# Redesigning a nanobody against muconolactone delta-isomerase

The target is muconolactone delta-isomerase from Nocardiaceae, and the binder is a 120-residue nanobody. Every structure and binding outcome here comes from computation, not measurement.

Target sequence: MKFLVTGTFVPEADHETHMDAERRRVRELKEQGVLEQAFRRADRTGAYLIVDAPSITDVEKAIATLPFVETGIMEADIEEIESLDFIWAS

Starting design: QVQLVESGGGLVQAGGSLRLSCAASGSIFKINSMGWYRQAPGKQREVVATSISFGGTYYADSVKGRFTISRDNDKNTVDLQMNNLKPEDTADYYCRAGIRLRGGPRQDYWGQGTQVTVSS

Co-folded model of the target and the binder:
Amino acid sequence: MKFLVTGTFVPEADHETHMDAERRRVRELKEQGVLEQAFRRADRTGAYLIVDAPSITDVEKAIATLPFVETGIMEADIEEIESLDFIWAS
Amino acid sequence: QVQLVESGGGLVQAGGSLRLSCAASGSIFKINSMGWYRQAPGKQREVVATSISFGGTYYADSVKGRFTISRDNDKNTVDLQMNNLKPEDTADYYCRAGIRLRGGPRQDYWGQGTQVTVSS
């Protein structure tokens, strides 16, 4: 199953001290095949992640290991999505 | 429509305790976060504590060890237990929540605030 995760920094929180740890954990999730793609908002207020997982509970577990979420400075919204690649794949 | 209502503010002597509460009501599909912010006269609003759904909690350094945030997901409430209060904790305290409405996007919602005054 595929999920769109939208991360939003809570107001006024300082996230710079967690940046290196966040990037390391994001790399690990990519290597594990959990994270398909990641985007940072151009205004730096948050991020969008495309996640492959068996369930929403597995998505929650994976994103809870991200330092920004773990430290309570970024909230996440999770929506199940479906690929439309069937439109051009045949 | 969503409404956040704070309660529990008041006047307390230094060293005392207060418990703030905030209840969210309305057409709520999911609450992604709840938290407490404060603004003293002449200062910018600052984060006090946050609680992220399926994530962690955050405390500002100035309140760490003295304040405790807690949520009740059945009641859609967030509380702030404030212990060992100091005069510098005097401020208007605001509840904030990141909420997704049914059929809509996530948005920020703010309460109207509750005043905390800590006298020496």
């Amino acid at each position: 199953m595929k999920f769109l995760v939208t991360g939003t920094f809570v107001p006024e929180a300082d996230h710079e001290t967690h940046m290196d740890a966040e990037r390391r954990r994001v790399r690990e999730l990519k290597e594990q095949g959990v994270l398909e793609q990641a985007f940072r908002r151009a205004d730096r207020t948050g991020a969008y992640l495309i996640v492959d997982a068996p369930s929403i509970t597995d998505v929650e577990k994976a994103i809870a290991t991200l330092p920004f979420v773990e430290t309570g400075i970024m909230e996440a919204d999770i929506e199940e999505i479906e690929s439309l690649d069937f439109i051009w794949a045949s | 429509q969503v409404q956040l209502v704070e309660s529990g503010g008041g006047l307390v002597q230094a060293g005392g305790s207060l418990r703030l509460s905030c209840a969210a009501s309305g057409s709520i599909f999911k609450i992604n976060s709840m938290g407490w912010y404060r603004q003293a006269p002449g200062k910018q609003r600052e984060v006090v504590a946050t609680s992220i759904s399926f994530g962690g909690t955050y405390y500002a350094d100035s309140v760490k060890g003295r304040f405790t945030i807690s949520r009740d997901n059945d009641k859609n409430t967030v509380d702030l237990q404030m212990n060992n209060l100091k005069p510098e904790d005097t401020a208007d305290y605001y509840c904030r929540a990141g909420i997704r409405l049914r059929g809509g996007p996530r948005q920020d919602y703010w309460g109207q605030g509750t005043q905390v005054t800590v006298s020496s």

Residues are numbered sequentially along each chain, without an antibody numbering scheme.

The starting design sits against the target strand running from M74 to E79. The binder's N32 and S33 in CDR1 hydrogen-bond to target D77 and E75, while CDR3 arginines R96, R100 and R106 form salt bridges along the same acidic stretch. CDR2 covers the target loop at G72 and reaches helix residues E60, I63 and V69. Framework residues Y37, V47 and W110 meet target P11 and E12.

Each candidate changes the incumbent, the best design so far, and is compared with it.

## Candidate 1: F54Y and G56I

In CDR2, F54 rests against target E60, I63, A76 and I78, and G56 makes a backbone-to-backbone hydrogen bond with target V69. Incorporating F54Y and G56I is predicted to reduce affinity sharply, so the starting design stays.

The model cannot place this binder with confidence, leaving no contacts to interpret. An added hydroxyl or a branched side chain in place of glycine could each disturb the loop.

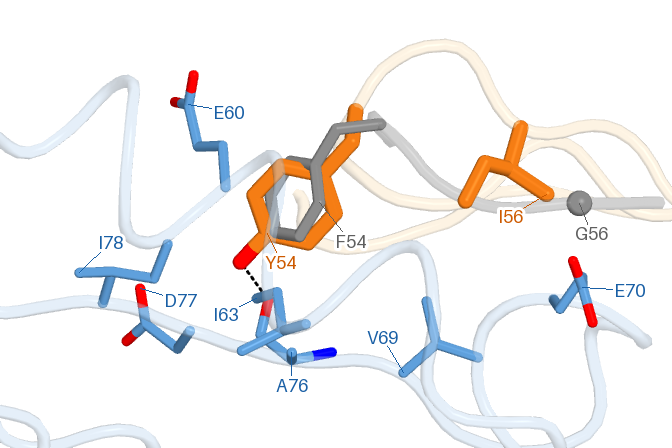
F54Y and G56I near target E60, I63, V69 and I78, with old side chains gray, new ones orange and target residues blue. Throughout, dashed lines are the polar contacts of just the one model drawn; the text follows the consensus of the predictions, so the two can differ.

## Candidate 2: N32L

N32 in CDR1 lies against target E75 and D77 and hydrogen-bonds to D77. With N32L, the binder's predicted grip tightens, and this becomes the incumbent.

Leucine gives up that bond but spans target E75, A76 and D77, while binder K30 gains a hydrogen bond to the target's I78 backbone. Even an acidic strand offers nonpolar carbons, and covering them may be worth more than an exposed hydrogen bond.

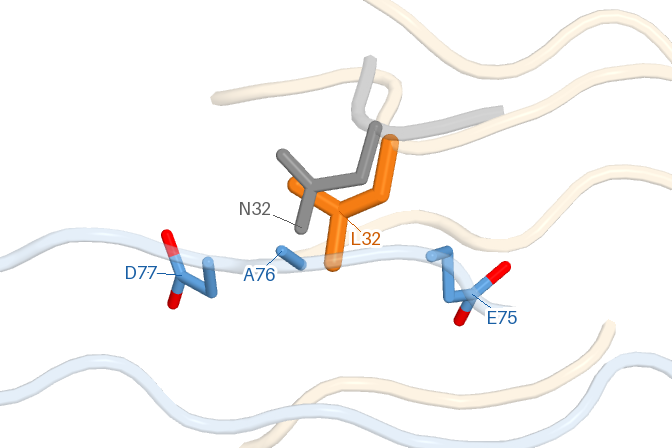
N32L beside target E75, A76 and D77.

## Candidate 3: G56I and R102G

G56 bonds to the backbone of target V69, whereas R102 in CDR3 has no lasting target contact. The G56I/R102G variant shows greatly reduced binding in the model and is dropped.

I56 touches target V69 and E70 but lacks the backbone bond, and G102 stays unengaged. Binder T50 loses target V10 and G72. Bulk at 56 probably displaces CDR2, though a more flexible CDR3 could contribute.

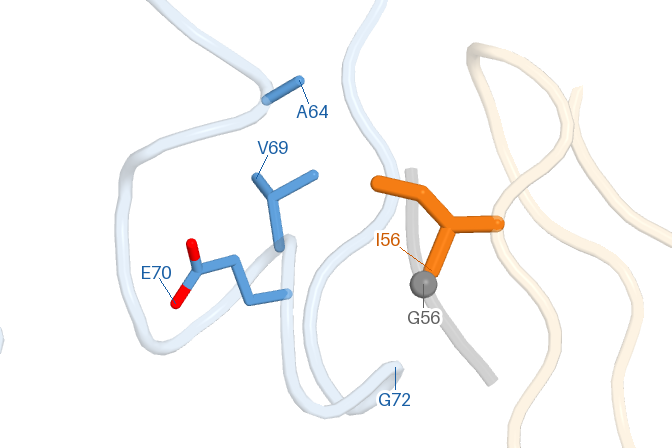
G56I near target A64, V69, E70 and G72.

## Candidate 4: I52L and F54L

In CDR2, I52 contacts target G72, M74 and E75, while F54 covers the patch around target I63. Placing leucine at both positions strengthens predicted binding, and both changes carry forward.

L52 keeps the old contacts and adds target V69. L54 holds target E60 and I63 but releases A76 and I78, and binder G56 loses its backbone bond. A better fit at 52 may outweigh these losses, but neither change is tested alone.

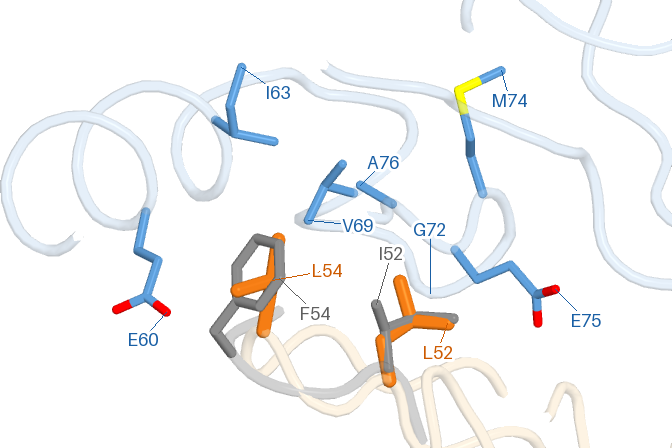
I52L and F54L among target E60, I63, V69, M74 and E75.

## Candidate 5: L52K

L52 nestles among target V69, G72, M74 and E75. The L52K variant shows far poorer predicted binding, so leucine stays.

Lysine hydrogen-bonds to the target's G72 backbone and still touches E75, but loses V69 and M74 and forms no salt bridge. Binder Y37 also loses its bond to target P11. Despite the acid nearby, this site seems to need nonpolar packing.

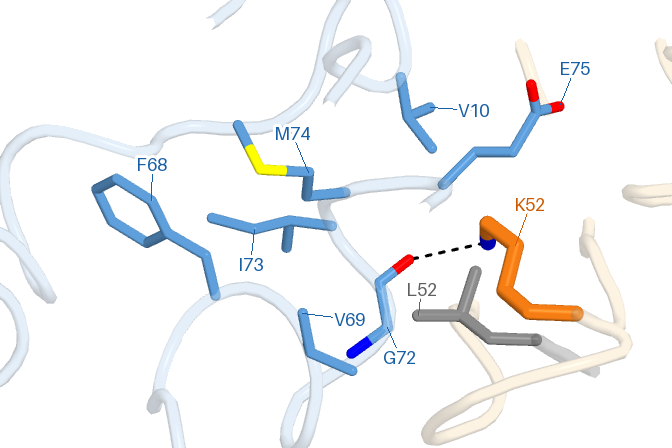
L52K near target V69, G72, M74 and E75.

## Candidate 6: T57N

T57 in CDR2 only grazes target E70, T71 and G72. Incorporating T57N is expected to leave affinity about the same, and the incumbent stands.

Asparagine skims the same residues. Exchanging small polar side chains at the rim probably matters little because neither is much buried.

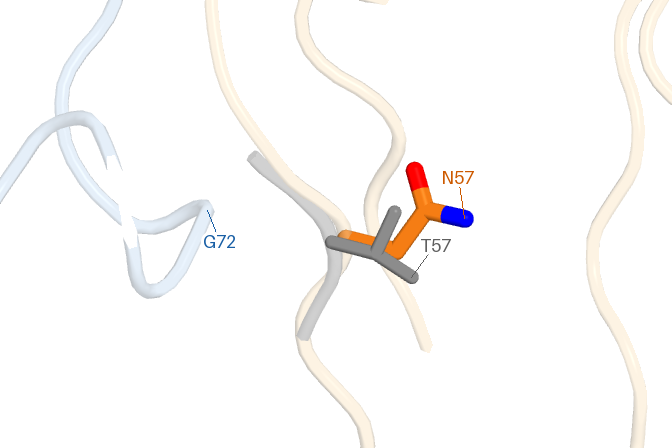
T57N near target G72.

## Candidate 7: R100Y and D108N

In CDR3, R100 forms salt bridges with target D77 and E79, while D108 sits near the like-charged target E75. With R100Y and D108N, the binder's modelled grip stays much as it was, and neither is kept.

Y100 leans on target D77 without the salt bridges, and N108 brushes target P11. Relief of repulsion may offset the lost attraction, or both effects may be small.

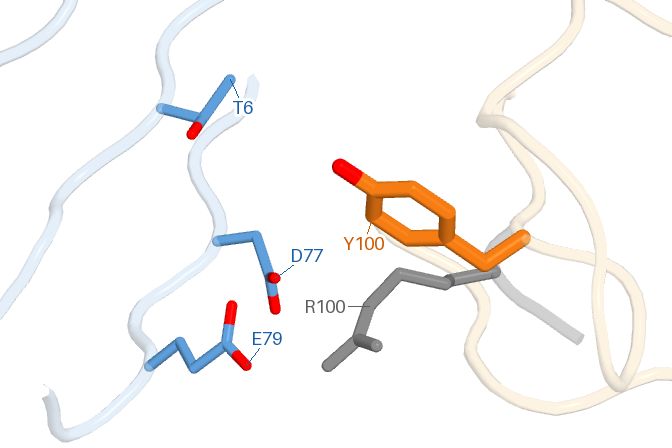
R100Y near target T6, D77 and E79.

## Candidate 8: T50S and L52I

T50 in CDR2 hydrogen-bonds to the target's G72 backbone, and L52 reaches target V69. The T50S/L52I variant shows reduced binding in the prediction and is set aside.

Serine preserves the hydrogen bond, but isoleucine, which branches closer to the backbone, again misses V69. This supports leucine's shape at 52, although losing threonine's methyl group may also cost something.

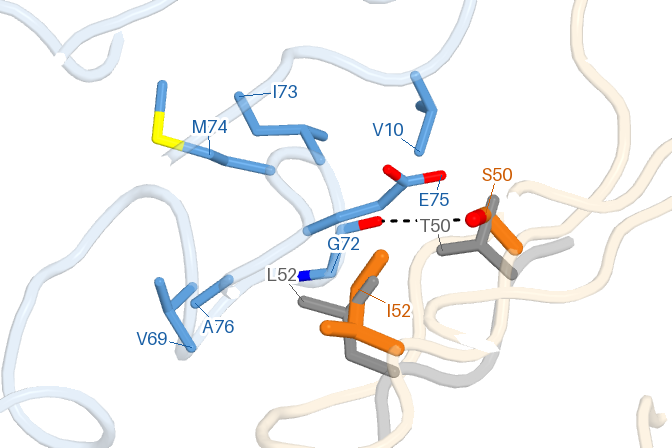
T50S and L52I near target V10, V69, G72 and M74.

## Candidate 9: L32I and T50Y

L32 spans target E75, A76 and D77, and T50 bonds to target G72. Introducing L32I in CDR1 and T50Y in CDR2 weakens predicted binding, so the incumbent holds.

I32 misses A76. Y50 trades the G72 bond for contact with target V10 and P11, while binder Y37 loses its hold on P11. The new ring may crowd Y37 out, but the two changes cannot be separated.

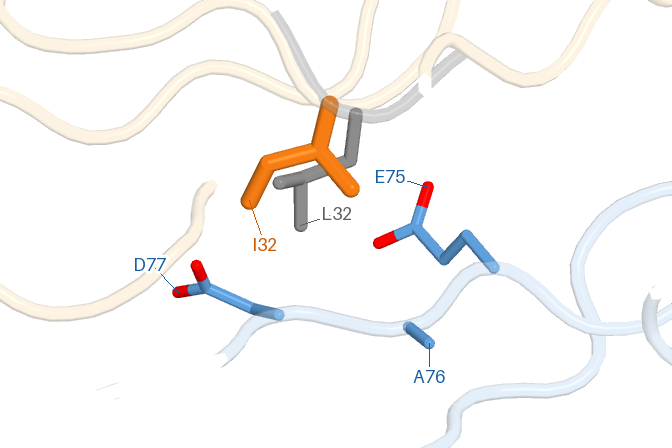
L32I beside target E75, A76 and D77.

## Candidate 10: L54W and R96Y

L54 touches target E60 and I63. R96 in CDR3 rests on target P11 and forms a salt bridge with E75. The L54W/R96Y variant shows poorer computed binding and is not kept.

Tryptophan adds target A76 and I78, while tyrosine retains P11 without the salt bridge. Binder R100 and R106 also lose packing against the acidic strand. Either ring may be too bulky, and the wider coverage at 54 does not rescue the pair.

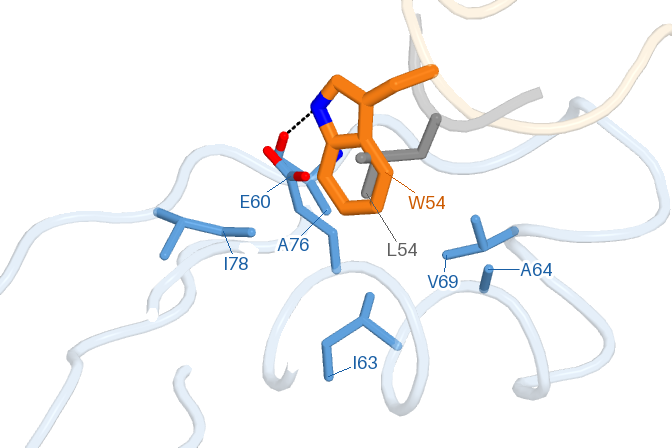
L54W among target E60, I63, A76 and I78.

## Candidate 11: T50S and D108R

T50 bonds to target G72, and D108 lies near the negative charge of target E75. Incorporating T50S and D108R is predicted to lower affinity severely, and both are discarded.

R108 gains a salt bridge to E75 and a hydrogen bond to the target's F9 backbone. However, S50 loses the G72 bond, and binder Y37 loses its P11 bond and E12 contact. With R96 and R106 already at E75, another arginine may force the interface to shift.

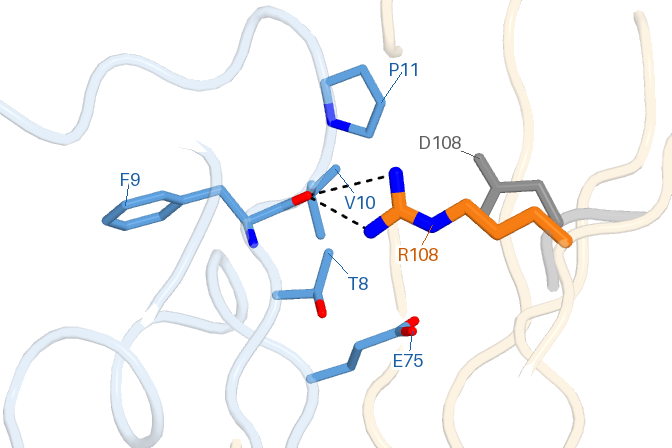
D108R near target F9, P11 and E75.

## Candidate 12: S33E and G56Q

S33 in CDR1 hydrogen-bonds to target E75, while G56 now just skirts target V69, E70 and G72. With S33E and G56Q, the binder's predicted grip loosens greatly, and the incumbent remains.

E33 sets a negative charge against E75 in place of the hydrogen bond. Q56 presses on V69 and E70, much as isoleucine did. Repulsion at 33 and crowding at 56 are both plausible causes.

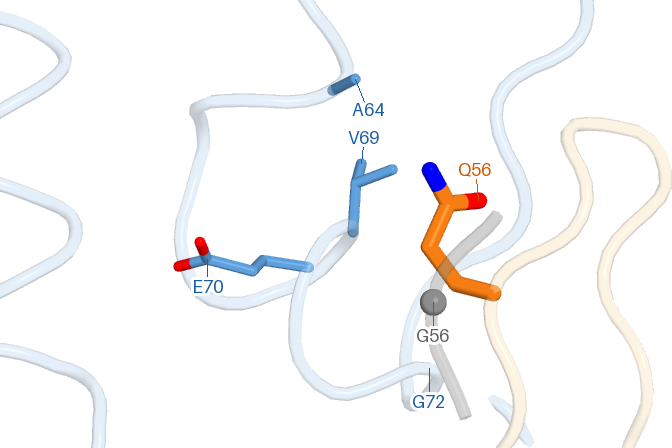
G56Q near target A64, V69, E70 and G72.

## Candidate 13: L54I and L101P

L54 contacts target E60 and I63, while L101 in CDR3 makes no consistent contact. The L54I/L101P variant shows improved binding in the model and becomes the incumbent.

I54 adds target I78, and binder G56 recovers its backbone bond to target V69. P101 stays off the target. Isoleucine may fit the nonpolar patch better, and proline may stiffen CDR3, so the credit cannot be assigned.

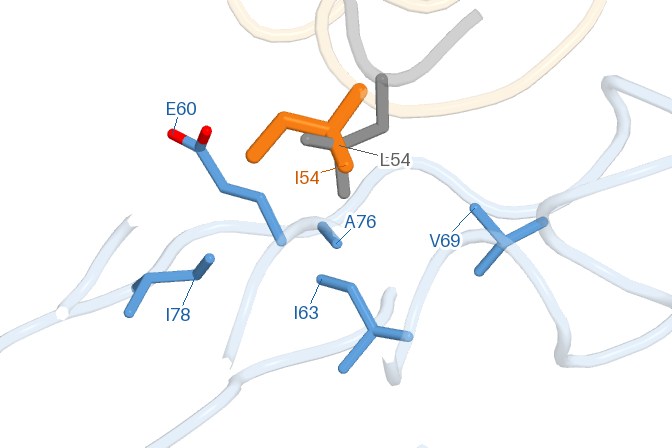
L54I among target E60, I63, V69 and I78.

## Candidate 14: R100L

R100 pairs with target D77 and E79 through salt bridges. R100L in CDR3 leaves predicted binding essentially as is, and arginine is retained.

Leucine lies against D77, and binder L32 regains target A76. As with tyrosine here, the result suggests that these salt bridges add little beyond what simple packing supplies.

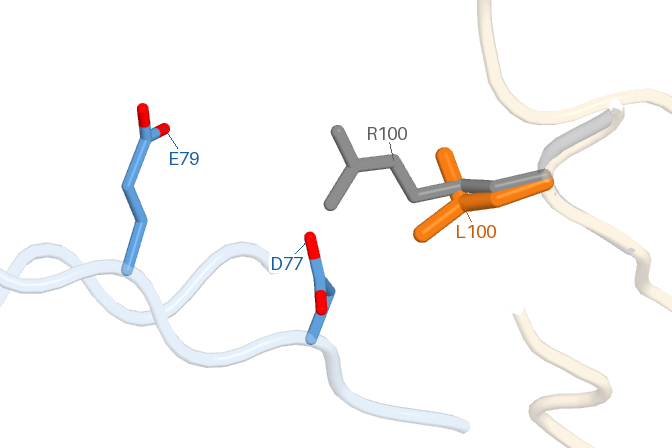
R100L beside target D77 and E79.

## Candidate 15: S33R and G98N

S33 hydrogen-bonds to target E75, which G98 in CDR3 scarcely reaches. The S33R/G98N variant shows much poorer predicted binding and is dropped.

R33 forms a salt bridge with E75 and touches target V10, while N98 hydrogen-bonds to E75. Yet binder R96 loses its own E75 bridge, and L32 and Y37 lose packing. The larger side chains appear to displace existing partners at a crowded site.

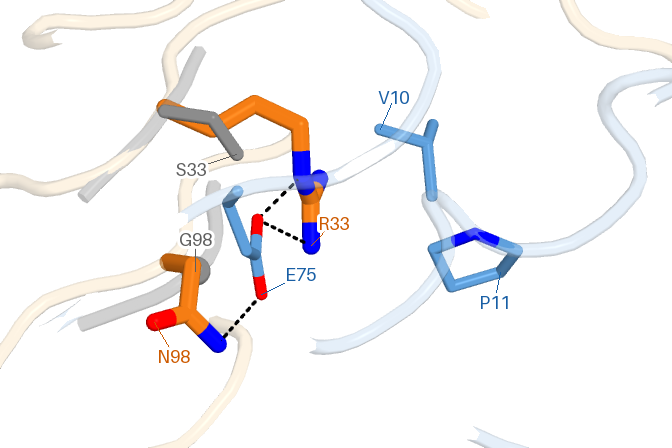
S33R and G98N near target V10, P11 and E75.

## Candidate 16: L32M and S33Q

L32 rests on target E75 and D77, and S33 bonds to E75. Incorporating L32M and S33Q is expected to cut affinity substantially, so neither carries forward.

Methionine keeps leucine's contacts, but glutamine touches E75 without the hydrogen bond. Binder Y37 loses its P11 bond, and both Y37 and R45 release target E12. Having now fared badly with acidic, basic and neutral replacements, position 33 probably lacks room, though each came with another change.

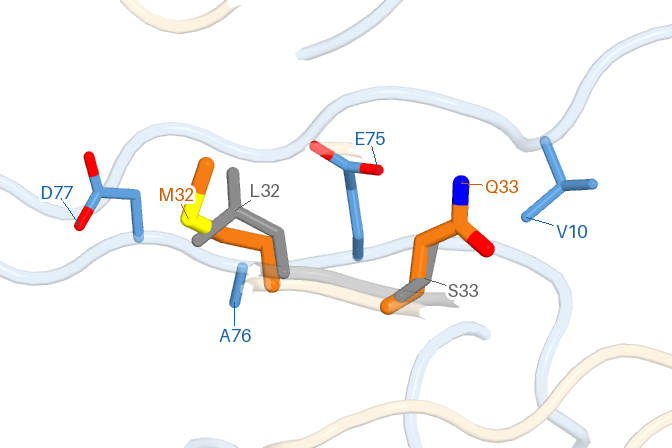
L32M and S33Q near target V10, E75, A76 and D77.

## Candidate 17: R96N and D108S

R96 touches target P11 and bridges to E75, with D108 close to that same acid. With R96N and D108S, the binder's computed grip is about unchanged, and the incumbent stays.

N96 keeps P11, and S108 grazes it. Removing an attraction and a repulsion together may cancel out. Binder Y37 loses its P11 bond here too, so that loss alone cannot explain the earlier setbacks.

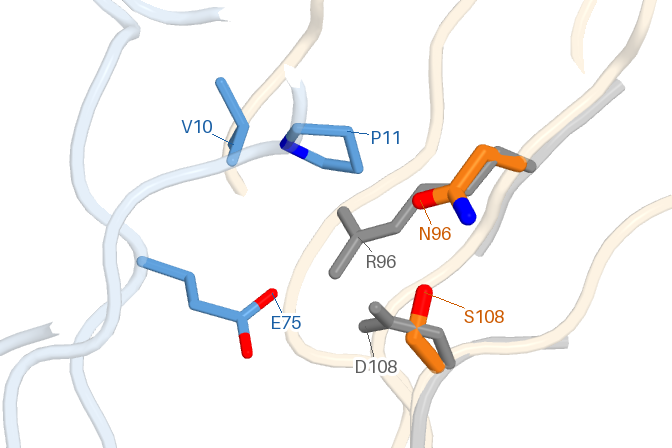
R96N and D108S near target V10, P11 and E75.

## The best design

Candidate 13 is the best overall. It carries N32L, I52L, F54I and L101P, has a confidently modelled interface, and is predicted to bind far better than the starting design.

Final design: QVQLVESGGGLVQAGGSLRLSCAASGSIFKILSMGWYRQAPGKQREVVATSLSIGGTYYADSVKGRFTISRDNDKNTVDLQMNNLKPEDTADYYCRAGIRPRGGPRQDYWGQGTQVTVSS

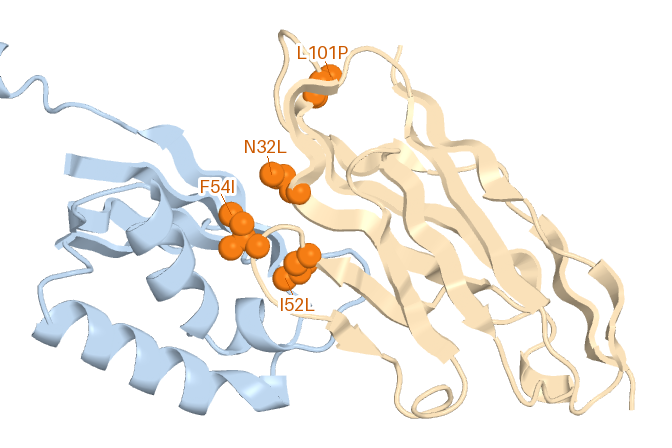
The final complex, with the target pale blue, the binder pale orange and side chains that differ from the start as orange spheres.

## What this target wants from a binder

The predictions favor medium-sized aliphatic side chains at binder positions 32, 52 and 54. Leucine at 32 lies along target E75 to D77, leucine at 52 reaches target V69 and M74, and isoleucine at 54, introduced alongside proline at 101, covers target I63 and I78.

They also favor keeping small residues where the chains come close: S33 bonding to target E75, T50 to the G72 backbone, and G56 to the V69 backbone. Framework residues Y37, R45 and W110 complete the interface at target P11 and E12.

Charge pairing appears less decisive than the acidic surface suggests. Position 100 tolerates leucine, and R96 can go when D108 goes with it. The predictions argue against lysine at 52 and, from paired changes only, against larger side chains at 33, 50 and 56 or extra arginines crowded around target E75.